The target is a DNA-binding protein from Gammaproteobacteria.

Target sequence: MELIEDRAKLLIKKAGIDNLARSSKIGNSRWKAVLYKGVRMSTNELEVVKKLYPQYSLWLICGDIAPETGQTSPQYDEVNSKLDSHAEG

Starting minibinder: SEEEDEENFYKRILRRFAKNILKDLIAMVEAQIAADDDGKIALKRRLLNRLKKLLKKIEAEEAAQ

Backbone model:
Amino acid sequence: MELIEDRAKLLIKKAGIDNLARSSKIGNSRWKAVLYKGVRMSTNELEVVKKLYPQYSLWLICGDIAPETGQTSPQYDEVNSKLDSHAEG
Amino acid sequence: SEEEDEENFYKRILRRFAKNILKDLIAMVEAQIAADDDGKIALKRRLLNRLKKLLKKIEAEEAAQ
């Protein structure tokens, strides 16, 4: 259960607090508290993260990926982005 | 204790969140299997079975509380 929160924090860092504040009803102070002050995420923050990154839903709850379904992770996408840009055999 | 009560409440929040995501994932994978458009049905069925088992487990845990 703690791992869901940890993975959600990675997504908050990826999205950026300013972006999250602009795209949701949750303000900068709340996002900073969740990310840096050990304040526990509510369903509100979790739903914002889920809606922003639907491709990471499986990874968020299980830590797993299933690329055959379109379900990936930030790390998987980062590696594949680098391969697309600088591919070597 | 108060710390234990808060932790149990938070675990229930996370469990409910995970349950809702599982339902969405199951519907998505079922739709992909029905479309049968990439030749990966066996992989998708294995994931679907795992997701359904997890959902039954979470629903049983909710019923027990």

Every structure and every effect on binding described here was predicted by computer, and none was measured.

Round 1 made Phe17Met in the first helix of the starting binder, which was the initial template (the best design so far). Once this change was made, the predicted interaction with the target was weakened. Phe17 had rested against target Ile4, Leu46, Lys50 and Leu60, whereas methionine kept only Leu46 and shifted toward Ser42 and Thr43. A flexible chain probably filled this largely hydrophobic site less well than a ring, and Phe17 stayed.

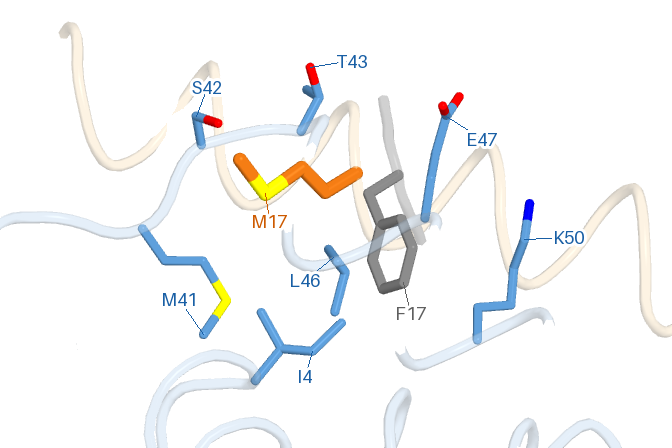
Phe17Met, with the old side chain in gray, the new one in orange and target residues, including Ile4, Ser42, Thr43, Leu46 and Lys50, in blue. Dashes in these pictures mark polar contacts in a single prediction; a bond that most other predictions lack is treated as absent in the text.

In round 2, modelled binding after Ile13Met, also in the first helix, was improved. Isoleucine had only grazed target Thr43, but methionine lay against Ser42, Thr43 and Leu46, and binder Lys44 also picked up target Thr69. The longer, unbranched side chain seemed to reach a surface that isoleucine could not cover. This design became the template.

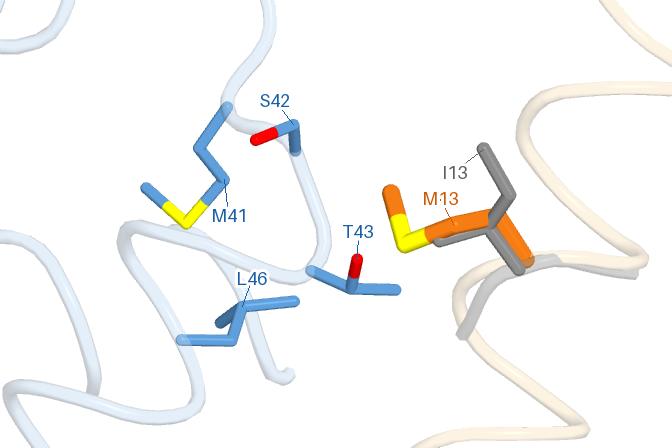
Ile13Met beside target Met41, Ser42, Thr43 and Leu46.

With Glu7Asp installed near the start of the first helix in round 3, the design was predicted to be an equivalent binder. Both acids formed a salt bridge with target Arg40, so the pairing apparently tolerated a shorter side chain. The template kept Glu7.

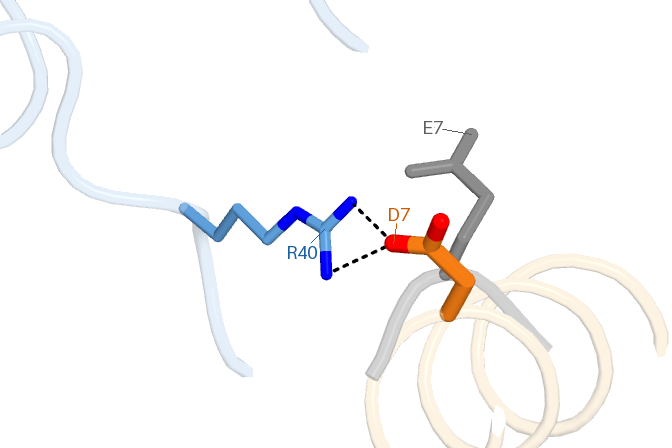
Glu7Asp beside target Arg40.

Round 4 modified the first helix through Tyr10Arg, and computed affinity held steady. Tyrosine had hydrogen-bonded to target Glu5 and leaned on both Glu5 and Arg40. Arginine made a salt bridge with Glu5 but brought its positive charge close to Arg40, so attraction and repulsion may have cancelled. Binder Phe17 also gained target Glu47, while binder Met13 lost target Leu46. The change was not kept.

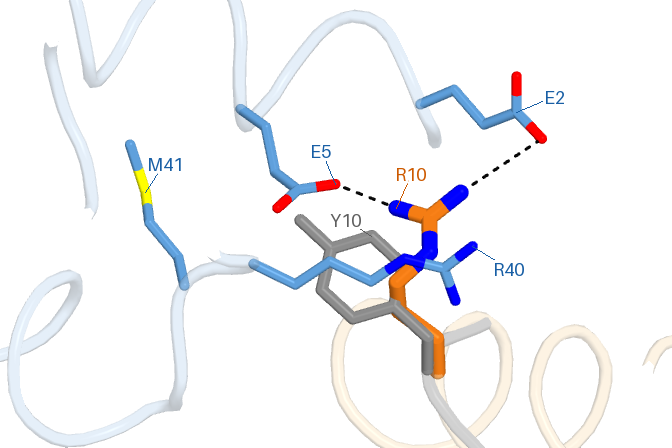
Tyr10Arg with target Glu2, Glu5, Arg40 and Met41.

As for Leu54Ala, made in the second helix in round 5, predicted binding was unaffected. Leucine had only brushed target Cys62, and alanine made no lasting contact, so there was probably little to lose. The template stayed as it was.

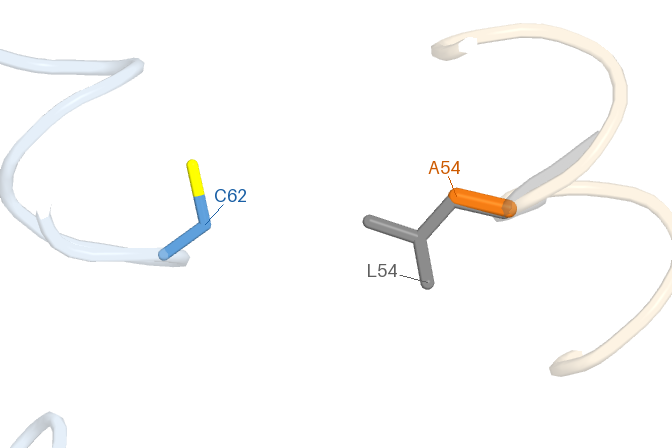
Leu54Ala near target Cys62.

Once Leu25Ser was made in the first helix in round 6, the modelled interaction was undermined. Leucine had nestled against target Ser57, Leu58 and Gln71, and the small, polar serine held none of them. Among other shifts, the neighbouring salt bridge from binder Asp24 to target Lys50 disappeared. The bulk of leucine appeared to help seat this stretch of helix, and it was retained.

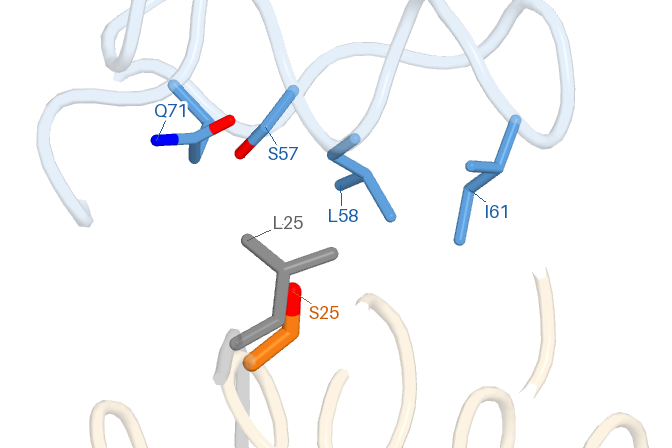
Leu25Ser with target Ser57, Leu58, Ile61 and Gln71.

Round 7 tried Tyr10Gln, after which predicted binding was stronger. Glutamine preserved the hydrogen bond to target Glu5 and the contact with Arg40, and added a hydrogen bond to the backbone of Met41. Binder Leu14 also settled against target Ile4. A neutral amide can both donate and accept hydrogen bonds, which plausibly suited this spot between opposite charges without the repulsion that arginine had risked. The design, carrying Met13 and Gln10, became the template.

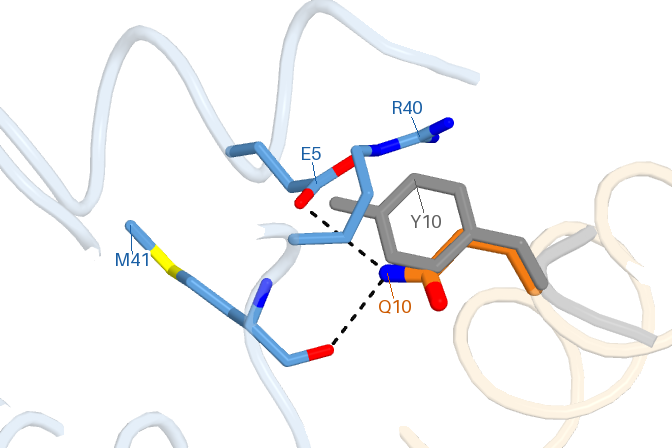
Tyr10Gln with target Glu5, Arg40 and Met41.

With Ile21Thr placed in the middle of the first helix in round 8, the design was expected to bind about as well as the template. Threonine kept isoleucine's contacts with target Lys50, Ser57 and Ile61 and added a hydrogen bond to Lys50. That bond, along with new contacts from binder Phe17 and Met28, may have offset the smaller hydrophobic surface. Ile21 remained.

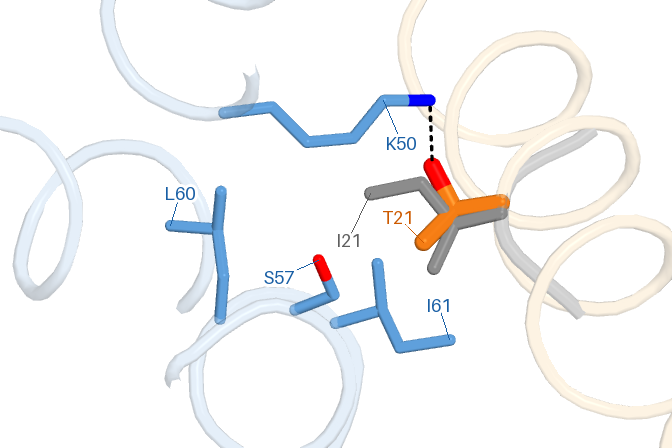
Ile21Thr among target Lys50, Ser57, Leu60 and Ile61.

Round 9 altered the binder through Phe17Tyr, and its predicted affinity stayed level. Tyrosine sat where phenylalanine had, against target Ile4, Leu46, Lys50 and Leu60, which supported the idea that this site suited an aromatic ring. An added hydrogen bond to the Leu46 backbone brought no evident benefit, and the change was left out.

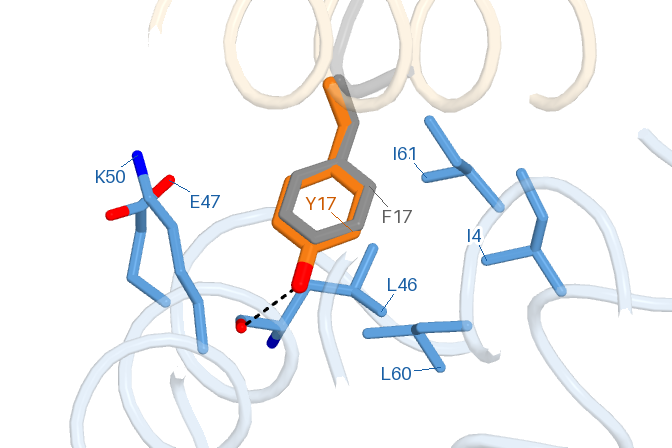
Phe17Tyr with target residues including Ile4, Leu46, Lys50 and Leu60.

In the case of Asp24Glu, in the first helix in round 10, computed binding was much the same. Either acid formed the salt bridge with target Lys50, whose flexible side chain could presumably adjust to the extra length. The template kept Asp24.

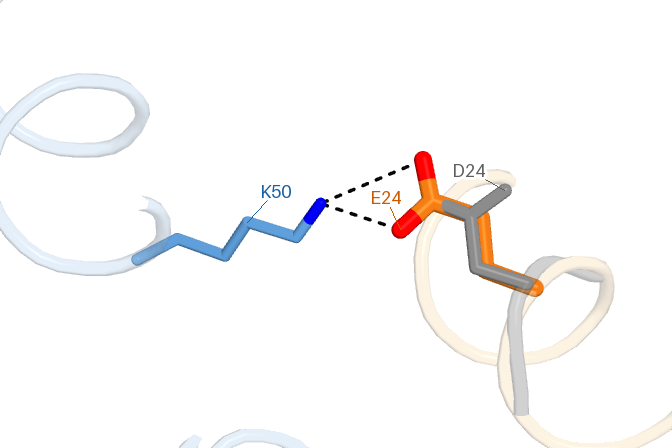
Asp24Glu beside target Lys50.

Once Leu22Phe was made in the first helix in round 11, the predicted interaction weakened. Leucine had touched target Ile61, and phenylalanine reached Cys62 as well. However, binder Phe17 left target Ile4 and picked up Glu47 and Ile61. The larger residue may have disturbed the fit nearby, and it was not adopted.

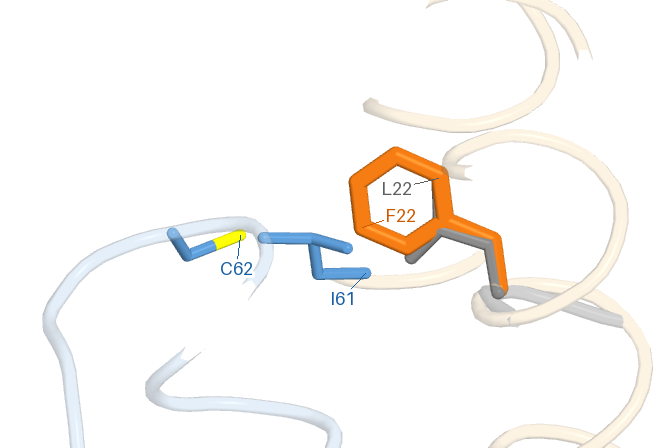
Leu22Phe beside target Ile61 and Cys62.

In round 12, modelled binding after Ala18Met, in the first helix, was reduced. Alanine had sat against target Ile61, and methionine extended to Ile4 too. Meanwhile binder Gln10 lost its hydrogen bonds to target Glu5 and Met41, and binder Met13 lost target Ser42. Extra bulk here probably pushed the early part of the helix out of place, so Ala18 stayed.

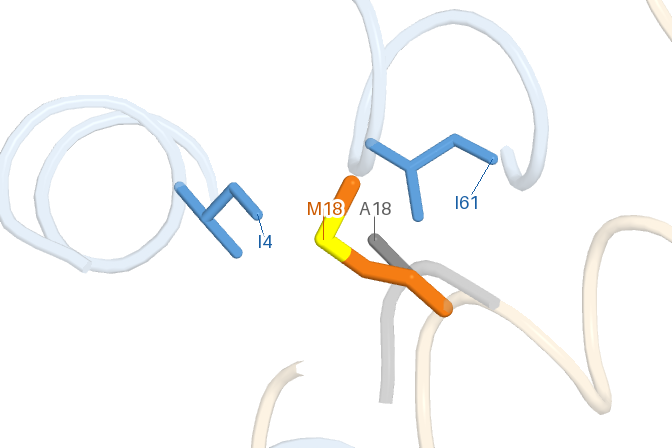
Ala18Met with target Ile4 and Ile61.

With Met13Gln installed in round 13, the design was predicted to be an inferior binder. Methionine had covered target Ser42, Thr43 and Leu46, while glutamine merely skimmed Thr43. Binder Leu14 and Phe17 also lost target Glu5 and Ile4, respectively. Since glutamine is about as long as methionine, the position seemed to need hydrophobic character as well as reach. Met13 was retained.

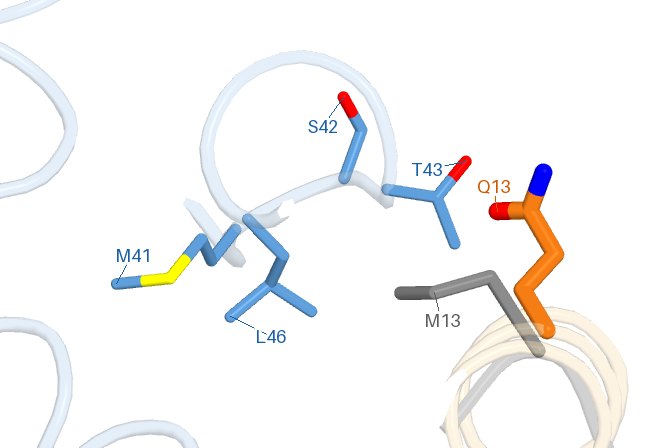
Met13Gln beside target Met41, Ser42, Thr43 and Leu46.

Round 14 modified the second helix through Leu43Glu, and expected affinity held steady. Glutamate lay against target Glu68 as leucine had, although this put like charges close together. The contacts did not explain the lack of a penalty. The template kept Leu43.

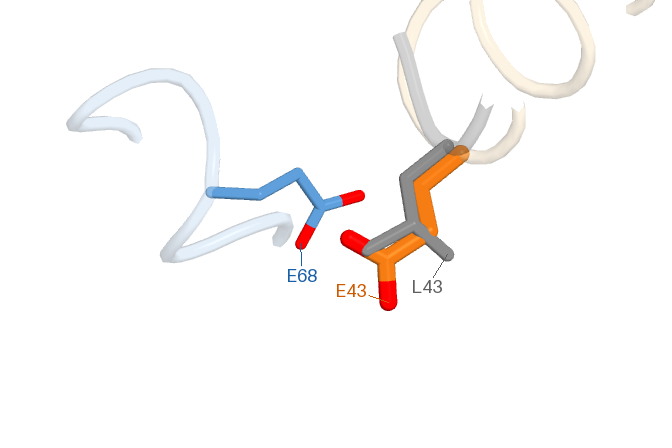
Leu43Glu beside target Glu68.

As for Lys11Arg, in the first helix in round 15, predicted binding was unaffected. Neither side chain engaged the target consistently, and the positive charge was conserved. The change was not carried forward.

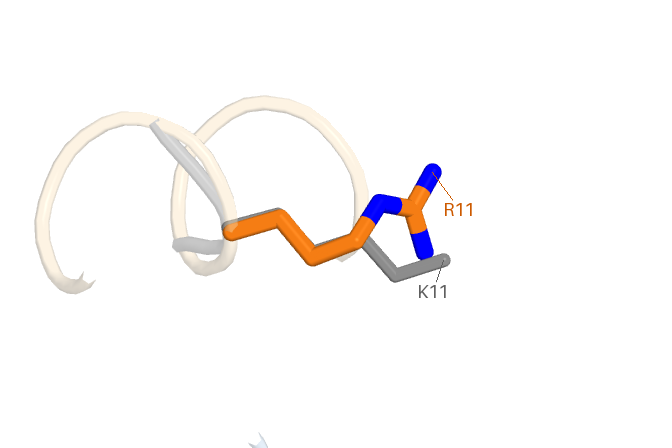
Lys11Arg, with no target residue near enough to be drawn.

Once Phe17Arg was made in round 16, the computed interaction was severely undermined. Arginine kept target Leu46, touched Thr43 and formed a salt bridge with Glu47, but gave up the ring's contacts with Ile4, Lys50 and Leu60. Binder Gln10 also lost its hydrogen bonds to the target, and binder Met13 came off target Ser42. The new charge pair apparently could not make up for vacating the hydrophobic site, and Phe17 stayed.

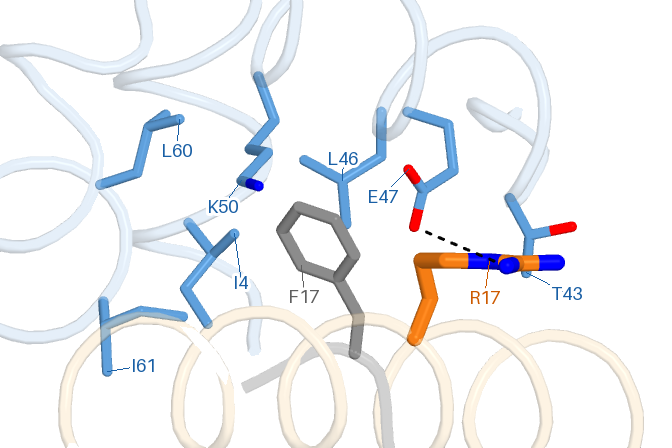
Phe17Arg with target residues including Ile4, Thr43, Leu46, Glu47 and Leu60.

In round 17, predicted binding after Lys53Arg, in the second helix, was essentially unchanged. The position had no stable contact with the target before or after this swap of basic residues, and the template was left alone.

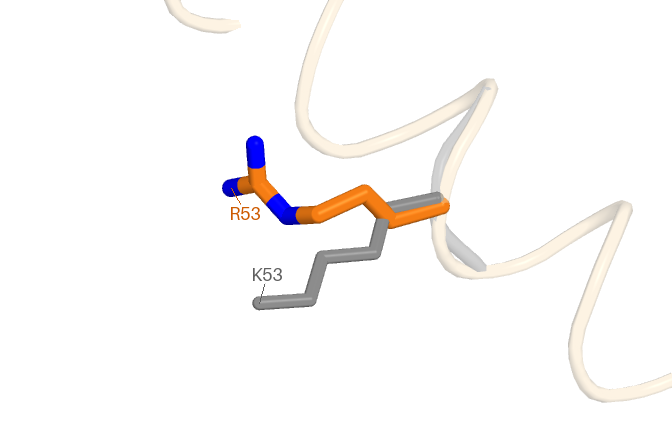
Lys53Arg, with no target residue close enough to show.

With Asp36Gly installed in the loop between the binder's helices in round 18, the design was modelled as an equivalent binder. Neither residue held on to the target, which may be why losing a charge and freeing the backbone mattered little. Asp36 remained.

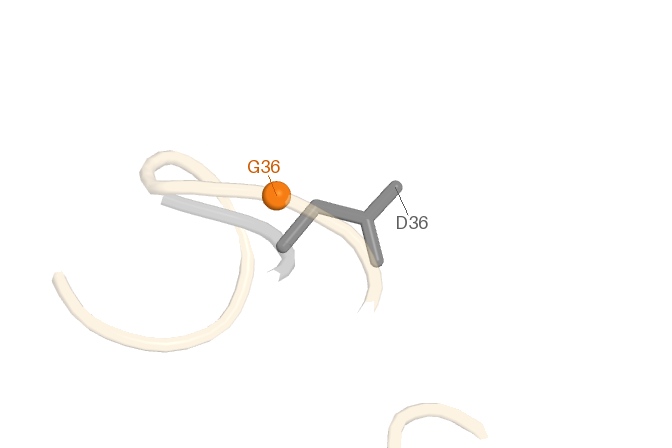
Asp36Gly, with no target residue within drawing range.

Round 19 altered the binder through Leu25Ala, and its predicted affinity fell. Alanine lost leucine's contacts with target Ser57, Leu58 and Gln71, and binder Phe17 traded target Ile4 for Glu47 and Ile61. Since nonpolar alanine and polar serine both fell short, lost bulk was the likelier cause than polarity alone. Leu25 was kept.

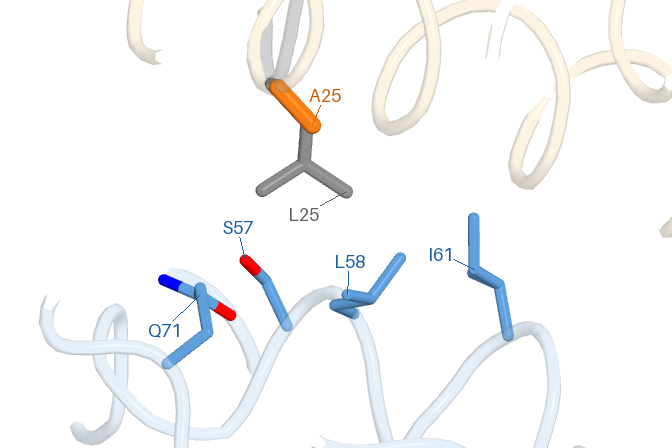
Leu25Ala with target Ser57, Leu58, Ile61 and Gln71.

The best design overall was the template from round 7, carrying Ile13Met and Tyr10Gln. It was predicted to bind far better than the starting design, and its interface was modelled with confidence.

Final sequence: SEEEDEENFQKRMLRRFAKNILKDLIAMVEAQIAADDDGKIALKRRLLNRLKKLLKKIEAEEAAQ

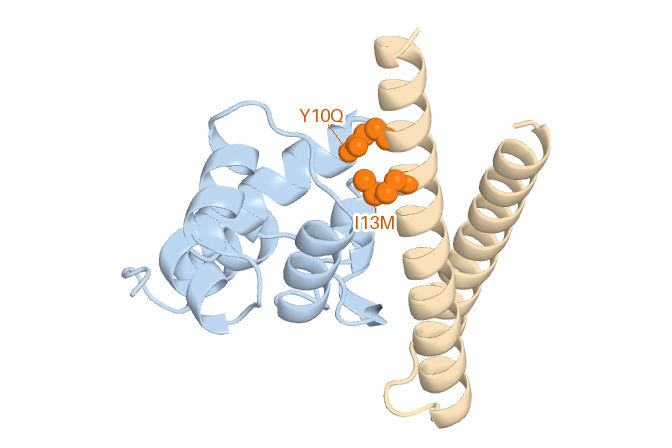
The whole final complex, with the target in pale blue, the binder in pale orange and the changed binder side chains, Gln10 and Met13, as orange spheres.

Taken together, the predictions favored a binder whose first helix laid a closely fitted hydrophobic face on the target. That meant an aromatic ring at binder position 17 against target Ile4, Leu46, Lys50 and Leu60; a long, nonpolar methionine at 13 against target Ser42, Thr43 and Leu46; and the bulk of leucine at 25 against target Ser57, Leu58 and Gln71. At position 10 they favored glutamine, hydrogen-bonded to target Glu5 and the Met41 backbone, over tyrosine or arginine. Either acid served at binder positions 7 and 24, opposite target Arg40 and Lys50, and position 21 accepted isoleucine or threonine. The changes tried at position 11, in the loop and in the second helix made little difference.

The predictions argued against removing the ring at binder position 17, above all for arginine, as well as shrinking residue 25 or putting a polar amide at 13. They also disfavored enlarging binder Ala18 or Leu22 beside target Ile61, where a new local contact came with losses elsewhere in the interface.